Side-chain swaps in an antibody Fv modelled against FliT

The starting design is an antibody Fv that sits against helices of the flagellar protein FliT, from an unclassified Rheinheimera, mainly through its heavy chain.

Target sequence: MLADQQQLQQQICQFEALLAAEQYDEACKACVEIQQHLMLFQRQGNTADVADDIRALKSFFDVKIEELKKKLHQIQITVASLDQFRSNKVSEAYQKNIF

Starting design: VH: EVQLQQSGPELVQPGASVKISCKTSGYIFTLFRMHWVKQSHGKSLEWIGGIFPLSGKTSYKQSFKDKATLTVDKSSSTAYMELNSLTSEDSAVYYCATYNFQYWGQGTLVTVSA VL: DILLTQSPAILSVSPGERVSFSCRASQSVDIYLHWFQQRINGSPRLLIEYTSNLKSGIPSRFSGSGSGTDFTLTINSVESEDIADYYCQQSLESPYTFGSGTKLEIK

The predicted pose of the binder on its target:
């Protein structure tokens, strides 16, 4: 199967749109799909230049996936902190009934 | 829509240098190799080399390794080719091309005269 | 370097005729052979990639065939807008190389 550079650009554009919409889980999935597509390029016996370019693209998306994982982890810490604060406040402070 | 807009024609003397720009829009500049191609008057097309903007990695046809230098500016989505030590043999139209040669600039005429 | 030899240098045909352009490689390029059209004062235009894949927006009267070392671009019924130079190009290995070109003229 020959590589489809137009399809690859469409996938990358979708990835960037997901990032702009802060849909980080979907952006991670899009990165994985892009990397799978890039593996097909490597198997087609392309020139040394194309092979180097594909390797650079894979490295770029590896870095992006790790950045997204870190961002998701930070969000989970923040949410957990907010839930703990709200839980404490609900259990202690907001009982209005005096009789 | 994809556009590659090259800098205008150059009239230069032998021994000088020239730097041709190729400003791009309508696609993701950093993720596709930019190629440069020479066309002497009445002659065929000759691949000079290419640069992958994401990595900055270049490759050149051997005859152009000491003649041409390819660079990019990612922030402006612009590719550059510098030609040094110009002679009359360098008089030609020079093209940038990307997206696996799907999109081409309009060409830049370089004329080297005594 | 892989040499691409195009023949003939000039094709002169009448409107509506079928015309074929020949490109021969000095060694096999597998399917990595592409065809370009260049009108006077214009930039090259990619017509066919990977031997036979017609690019979007290119008229269906254009077709490509061949493999290995011998490749053909065909126009089924030549129109006046087809007046141009035609080049083959290989992308199997660096440096990429172009053929010498064939000029299409209309009688």
């Amino acid at each position: 199967m020959l590589a489809d550079q137009q399809q690859l650009q469409q996938q990358i554009c979708q990835f960037e749109a997901l990032l702009a919409a802060e849909q980080y889980d979907e952006a991670c999935k899009a990165c994985v799909e892009i990397q799978q597509h890039l593996m097909l390029f490597q198997r087609q016996g392309n020139t040394a230049d194309v092979a180097d370019d594909i390797r650079a693209l894979k490295s770029f998306f590896d870095v992006k996936i790790e950045e997204l994982k870190k961002k998701l982890h930070q969000i989970q810490i923040t949410v957990a902190s907010l839930d703990q604060f709200r839980s404490n406040k609900v259990s202690e402070a907001y009982q209005k009934n005096i009789f | 829509e994809v556009q590659l807009q090259q800098s205008g024609p150059e009239l230069v003397q032998p021994g000088a240098s020239v730097k041709i720009s190729c400003k791009t829009s309508g696609y993701i500049f950093t993720l596709f190799r930019m190629h440069w191609v020479k066309q002497s008057h009445g002659k065929s097309l000759e691949w000079i080399g290419g640069i992958f903007p994401l990595s900055g990695k270049t490759s050149y046809k051997q005859s152009f390794k000491d003649k041409a230098t390819l660079t990019v500016d990612k922030s402006s989505s612009t590719a550059y080719m510098e030609l040094n030590s110009l002679t009359s043999e360098d008089s030609a139209v020079y093209y940038c091309a990307t997206y696996n040669f799907q999109y081409w600039g309009q060409g830049t005429l370089v004329t080297v005269s005594a | 370097d892989i040499l691409l030899t195009q023949s003939p240098a000039i094709l002169s045909v009448s409107p509506g005729e079928r015309v074929s352009f020949s490109c021969r490689a000095s060694q096999s390029v597998d399917i990595y052979l592409h065809w370009f059209q260049q009108r006077i004062n214009g930039s090259p235009r990619l017509l066919i990639e990977y031997t036979s894949n017609l690019k979007s927006g290119i008229p269906s009267r254009f077709s490509g065939s061949g493999s290995g070392t011998d490749f053909t671009l065909t126009i089924n019924s030549v129109e006046s807008e087809d007046i141009a130079d035609y080049y083959c190009q290989q992308s199997l290995e660096s440096p990429y190389t172009f053929g010498s070109g064939t000029k299409l003229e209309i009688k």

Residues are numbered sequentially along each chain, not by an antibody scheme. The structures, and each variant's change in binding, are computed rather than measured.

In CDR-H1, heavy-chain I28 lies against target I12 and C13, and heavy-chain L31 against target I12 and L57. Heavy-chain F32 and Y99 both meet target Q9. In CDR-H2, heavy-chain F52 and L54 cover target A56 and L57. Beside them, heavy-chain R33 and K57 form salt bridges with target D53 and D52 respectively, and heavy-chain S59 hydrogen bonds to target D49. Light-chain I31 and Y50 touch target L2. Each mutant is compared with its parent, the best design up to that point.

For the heavy-chain Y27F mutant, the predicted verdict is an impaired binder. The parent's tyrosine, in CDR-H1, only grazes target Q9, and the mutant cannot be placed reliably on the target. So slight a contact does not explain why losing the hydroxyl matters. Y27 stays.

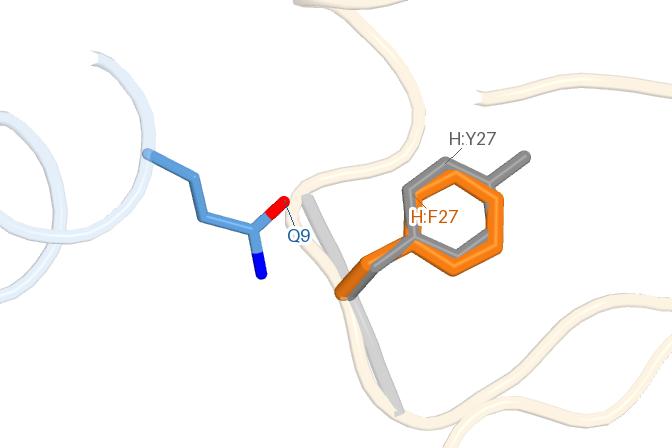
Heavy-chain Y27F laid onto the parent's pose near target Q9, with the old side chain gray, the new one orange and target residues blue. Dashes in these pictures mark polar contacts in a single prediction; the discussion ignores those that don't recur across predictions.

The heavy-chain F52R swap is predicted to reduce affinity sharply. The parent's ring rests against target D53, A56 and L57, while the arginine mutant has no dependable binding position. Arginine might seem suited to the nearby aspartates, but a flexible, charged chain is probably a poor cover for alanine and leucine. The swap is dropped.

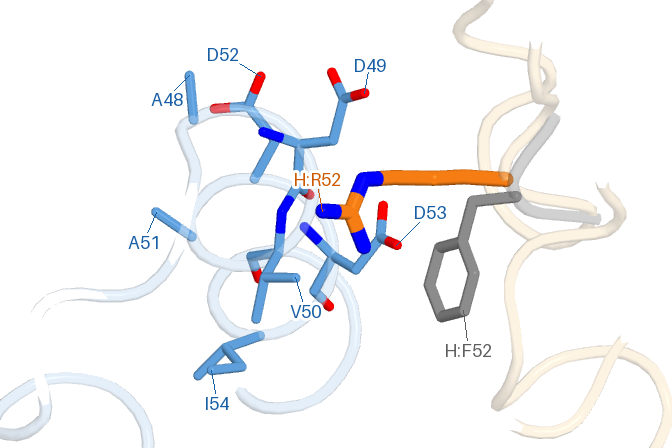
Heavy-chain F52R laid onto the parent's pose, with target A48 through I54.

The heavy-chain S59T mutant is expected to be about as able to bind as its parent. Threonine keeps this CDR-H2 position's hydrogen bond to target D49 and adds some packing against the same residue. There seems to be room for the methyl group but little reward for it, so serine remains.

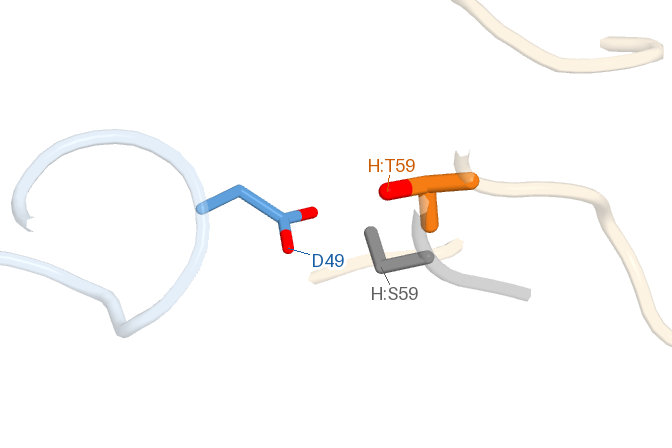
Heavy-chain S59T beside target D49.

Heavy-chain R33Q is modelled as an impaired binder. Arginine reaches from CDR-H1 along target D49 to pair with target D53, and with glutamine the placement of the complex becomes uncertain. Glutamine can donate hydrogen bonds, but it is shorter and uncharged, which probably costs it in this acidic patch. R33 is kept.

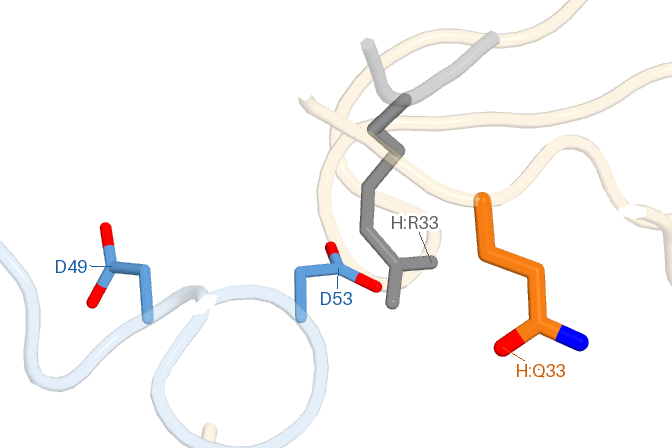
Heavy-chain R33Q with target D49 and D53.

Together, heavy-chain F32Y and light-chain L92I are predicted to be roughly neutral for affinity. The tyrosine keeps the ring's contact with target Q9 and adds a hydrogen bond to it. In CDR-L3, isoleucine brushes target T47 as lightly as leucine does. The new bond brings no evident net gain, perhaps because an exposed glutamine is already well served by water. Neither swap is carried forward.

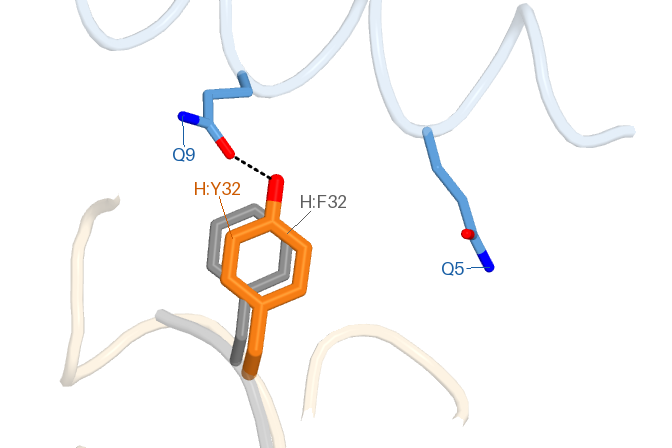
Heavy-chain F32Y with target Q5 and Q9.

Heavy-chain R33V is expected to leave the Fv much less able to bind. No trustworthy complex emerges, and valine has neither the charge for the parent's salt bridge to target D53 nor the length to lie along target D49. The loss exceeds that with glutamine, suggesting that a long polar side chain is a partial substitute. The parent stands.

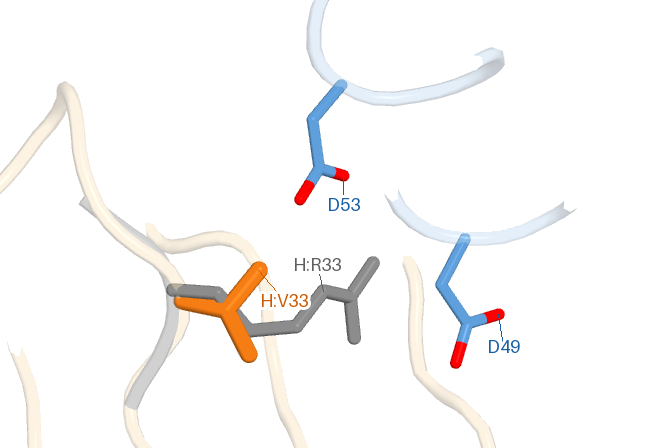
Heavy-chain R33V laid onto the parent's pose, with target D49 and D53.

For heavy-chain F52R and Y99S with light-chain Y32F, the computed verdict is a severely impaired binder. The swaps remove the ring over target A56 and L57, the CDR-H3 ring against target Q9, and the hydroxyl of a CDR-L1 tyrosine that skims target Q44 and N46. The mutant's position is unresolved. F52R does comparable harm alone, so little can be said of the other two, and none is kept.

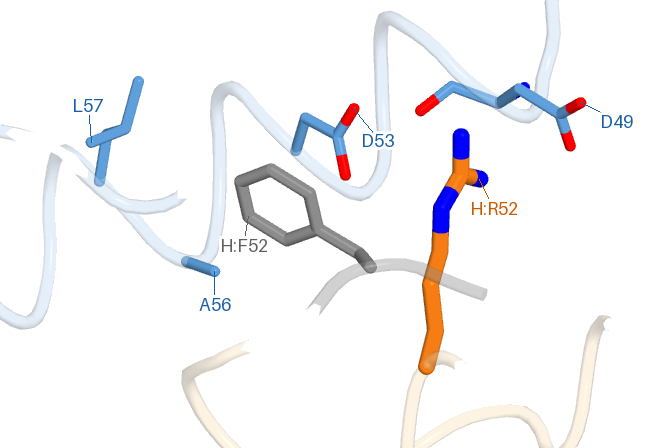
Heavy-chain F52R with target D49, D53, A56 and L57.

Combining heavy-chain F32Y and F52H with light-chain S94E greatly reduces predicted affinity, and no reliable arrangement is found. F32Y is tolerated in its earlier pairing, so suspicion falls on the others. Histidine offers target A56 and L57 a smaller, more polar ring, while glutamate puts a negative charge where the CDR-L3 serine lightly touches target T47 and D49. Either could be responsible, and all three are discarded.

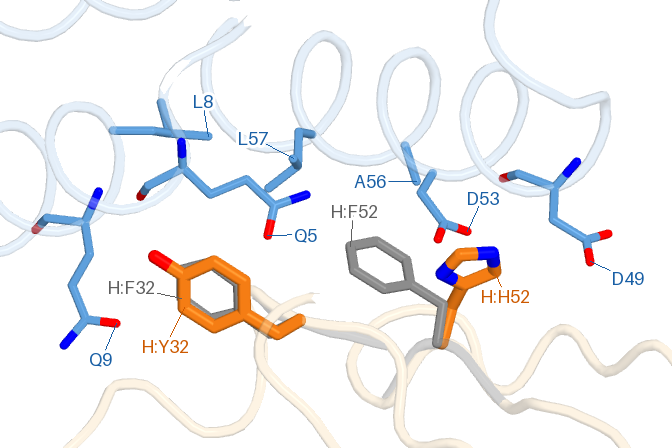
Heavy-chain F52H and F32Y laid onto the parent's pose, with target Q5, L8, Q9, D49, D53, A56 and L57.

The heavy-chain L54Y mutant is expected to be far less able to bind. Leucine fits against target A56, L57 and F60, a wholly nonpolar group, whereas the tyrosine mutant has no well-defined fit. A longer, rigid ring with a polar tip may be hard to accommodate here. Leucine stays.

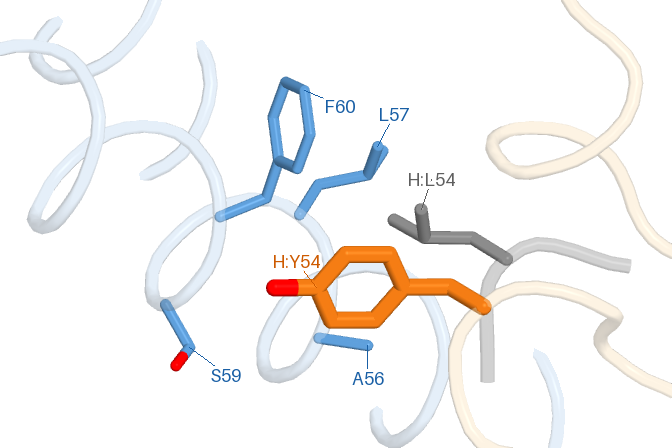
Heavy-chain L54Y with target A56, L57, S59 and F60.

Heavy-chain R33V with F52R comes out as a badly impaired binder in the prediction. The pair removes both the salt-bridging residue at target D53 and the ring over target A56 and L57, and the complex cannot be placed with confidence. Each swap is damaging alone, and an arginine at heavy-chain 52 apparently cannot replace the one at 33. Both are dropped.

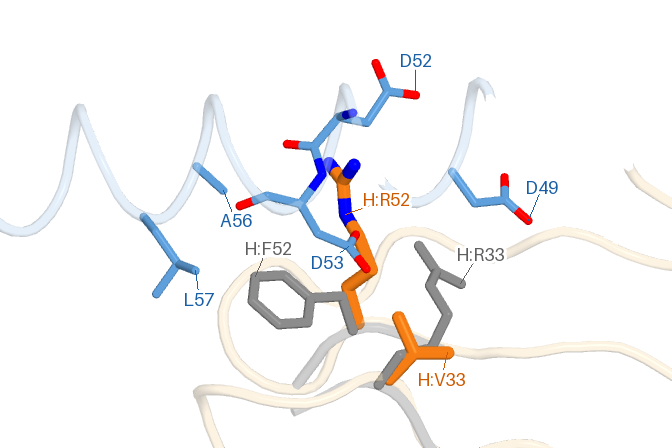
Heavy-chain F52R and R33V laid onto the parent's pose, with target D49, D52, D53, A56 and L57.

The heavy-chain L54V swap lowers predicted affinity, though less than tyrosine does. Its binding geometry is uncertain, but valine is a carbon shorter and probably cannot span target A56, L57 and F60 as leucine does. With larger and smaller replacements both losing, shape seems to matter as well as hydrophobicity. L54 is retained.

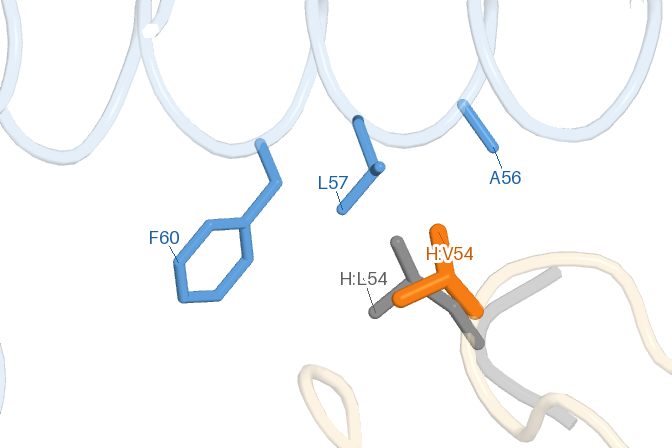
Heavy-chain L54V with target A56, L57 and F60.

Heavy-chain R33V with L54E is expected to leave the Fv far less able to bind, and gives no credible placement. Besides removing the partner of target D53, it puts a carboxylate where leucine meets target A56, L57 and F60. That looks unfavorable, but R33V alone could account for the loss. The parent is unchanged.

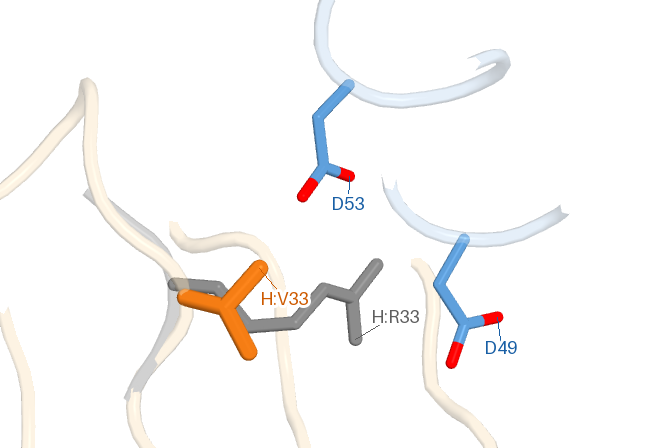
Heavy-chain R33V laid onto the parent's pose, with target D49 and D53.

For heavy-chain I28T with light-chain K55A and L92G, the predicted verdict is an improved binder. Threonine keeps isoleucine's contact with target I12, gives up target C13, and hydrogen bonds to target Q9, with a backbone hydrogen bond as well. Heavy-chain F32 also gains contact with target Q5 and L8. Light-chain 55, in CDR-L2, has no consistent target contact before or after, and light-chain G92 only skims target N46 and T47. The bonds to Q9 are a plausible source of the gain, though no swap is isolated. All three enter the new parent.

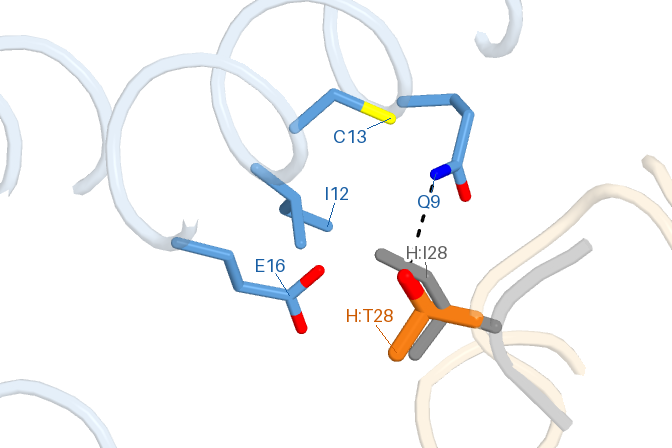
Heavy-chain I28T with target Q9, I12, C13 and E16.

The heavy-chain R33L swap is predicted to cut affinity steeply. The parent's arginine still lies along target D49 and pairs with target D53, while the leucine mutant has no dependable position. Leucine is longer than valine yet also fails badly, which suggests that nonpolar bulk cannot stand in for charge here. Arginine stays.

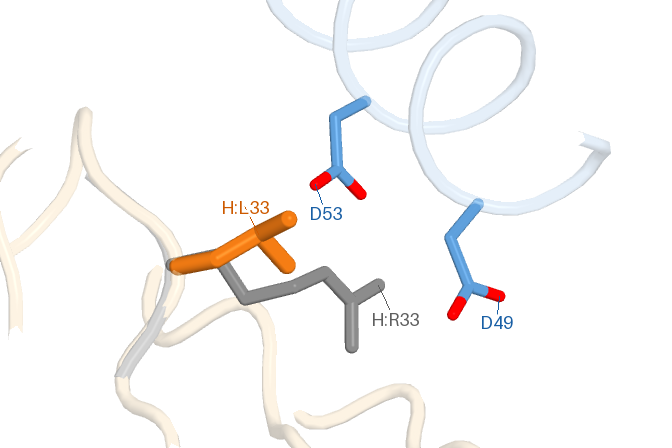
Heavy-chain R33L laid onto the parent's pose, with target D49 and D53.

The heavy-chain F52D mutant is expected to be much less able to bind, and its placement is unreliable. Aspartate removes the ring from target A56 and L57 and would bring a like charge near target D53. Since both charges fail at this position, the common cause is probably the loss of a broad nonpolar face. F52 is kept.

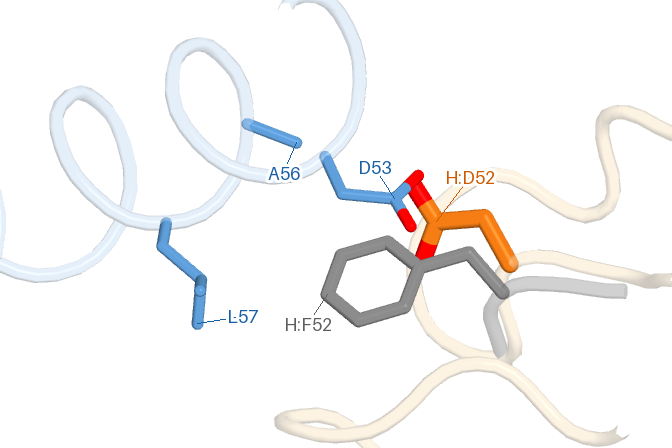
Heavy-chain F52D laid onto the parent's pose, with target D53, A56 and L57.

Heavy-chain Y99W is modelled as an improved binder. In this parent the CDR-H3 tyrosine lies against target Q5, Q6 and Q9. Tryptophan keeps Q5 and trades the other two for target L8 and F41, so its larger ring may help by reaching nonpolar surface. Target Q5 also gains a hydrogen bond from heavy-chain T98 and contact with heavy-chain Y103. The gain comes despite light-chain E49 nearing the like-charged target D4. This mutant becomes the parent.

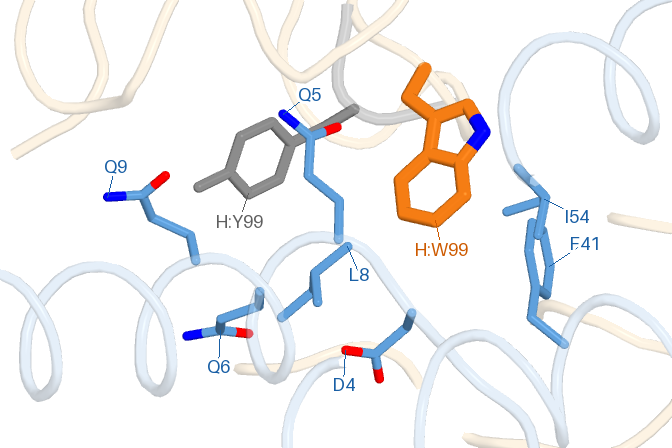
Heavy-chain Y99W with target D4, Q5, Q6, L8, Q9, F41 and I54.

Heavy-chain L31F with light-chain Y50I enhances predicted affinity. Phenylalanine meets the same target residues that leucine does in this parent, I12, L57, F60 and F61, and may fill the space among them more fully. In CDR-L2, isoleucine gives up tyrosine's contact with target L2. Elsewhere, heavy-chain W99 shifts from target L8 toward Q6 and Q9, and light-chain Y96 gains target T47. Heavy-chain Y27 loses its contact with target Q9, and heavy-chain T98 its bond to target Q5. Credit cannot be divided between the swaps, and both are carried forward.

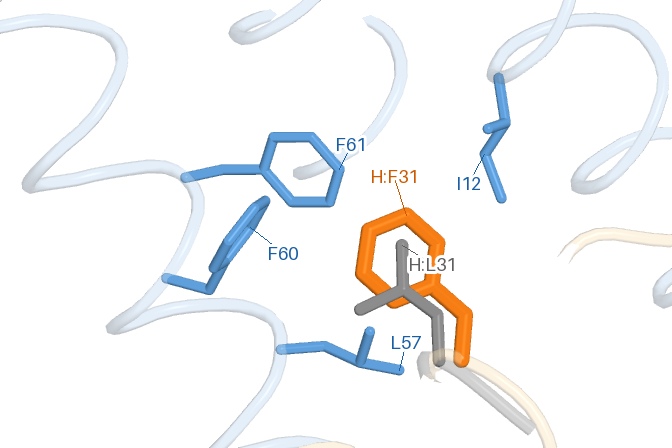
Heavy-chain L31F with target I12, L57, F60 and F61.

Heavy-chain L54D with light-chain Y32K is expected to leave the Fv far less able to bind. The aspartate holds no steady target contact, abandoning A56, L57 and F60. The lysine hydrogen bonds to the backbone of target G45, but the tyrosine it replaces covers target R43 through N46 in this parent. Heavy-chain T28, F32 and F52 lose packing with target I12, Q9 and A56 respectively, while heavy-chain Y27, T98 and W99 regain the contacts they just lost. L54D fits the pattern of losses at that position, though either swap may contribute. Neither is kept.

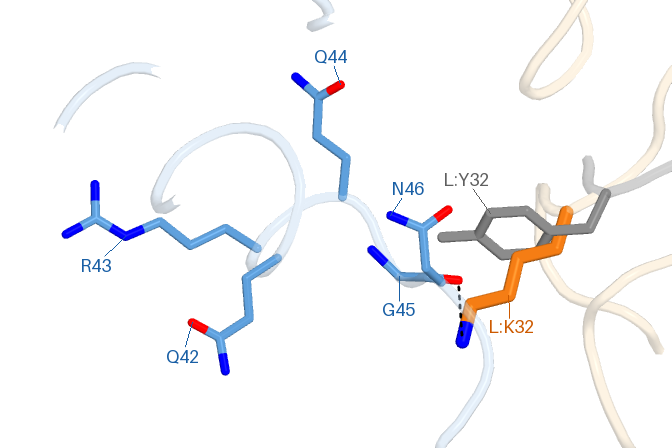
Light-chain Y32K with target Q42 through N46.

The best design overall carries heavy-chain I28T, L31F and Y99W with light-chain Y50I, K55A and L92G. It is predicted to bind far better than the starting design, and its interface is modelled with confidence.

Final design: VH: EVQLQQSGPELVQPGASVKISCKTSGYTFTFFRMHWVKQSHGKSLEWIGGIFPLSGKTSYKQSFKDKATLTVDKSSSTAYMELNSLTSEDSAVYYCATWNFQYWGQGTLVTVSA VL: DILLTQSPAILSVSPGERVSFSCRASQSVDIYLHWFQQRINGSPRLLIEITSNLASGIPSRFSGSGSGTDFTLTINSVESEDIADYYCQQSGESPYTFGSGTKLEIK

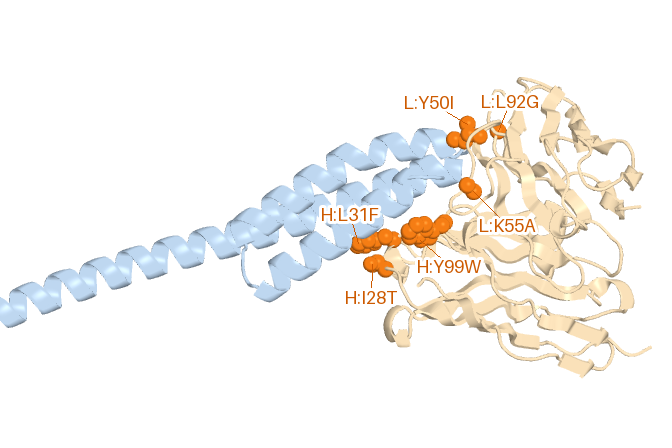
The whole final complex, with the target pale blue, the binder pale orange and the side chains that differ from the start as orange spheres.

On this target, the predictions favor close nonpolar cover for I12, A56, L57, F60 and F61. That means phenylalanine at heavy-chain 52 and leucine at 54, with phenylalanine at 31 supported as part of a pair. The target's acidic patch is best served by arginine at heavy-chain 33 against D53. Heavy-chain K57 pairs with target D52 but is untested, and either serine or threonine at heavy-chain 59 suits target D49.

Along target Q5, Q6, L8 and Q9, the predictions favor tryptophan at heavy-chain 99 beside an aromatic ring at 32. A hydrogen-bonding threonine at heavy-chain 28 is supported as one of three swaps. The light chain holds the edges, with Y32 across target R43 to N46, S94 and Y96 at target T47, and framework E49 bonded to the backbone of target L2. The changes to avoid are uncharged residues at heavy-chain 33, charged ones at 52, a larger, smaller or acidic residue at 54, and loss of the tyrosine hydroxyl at 27.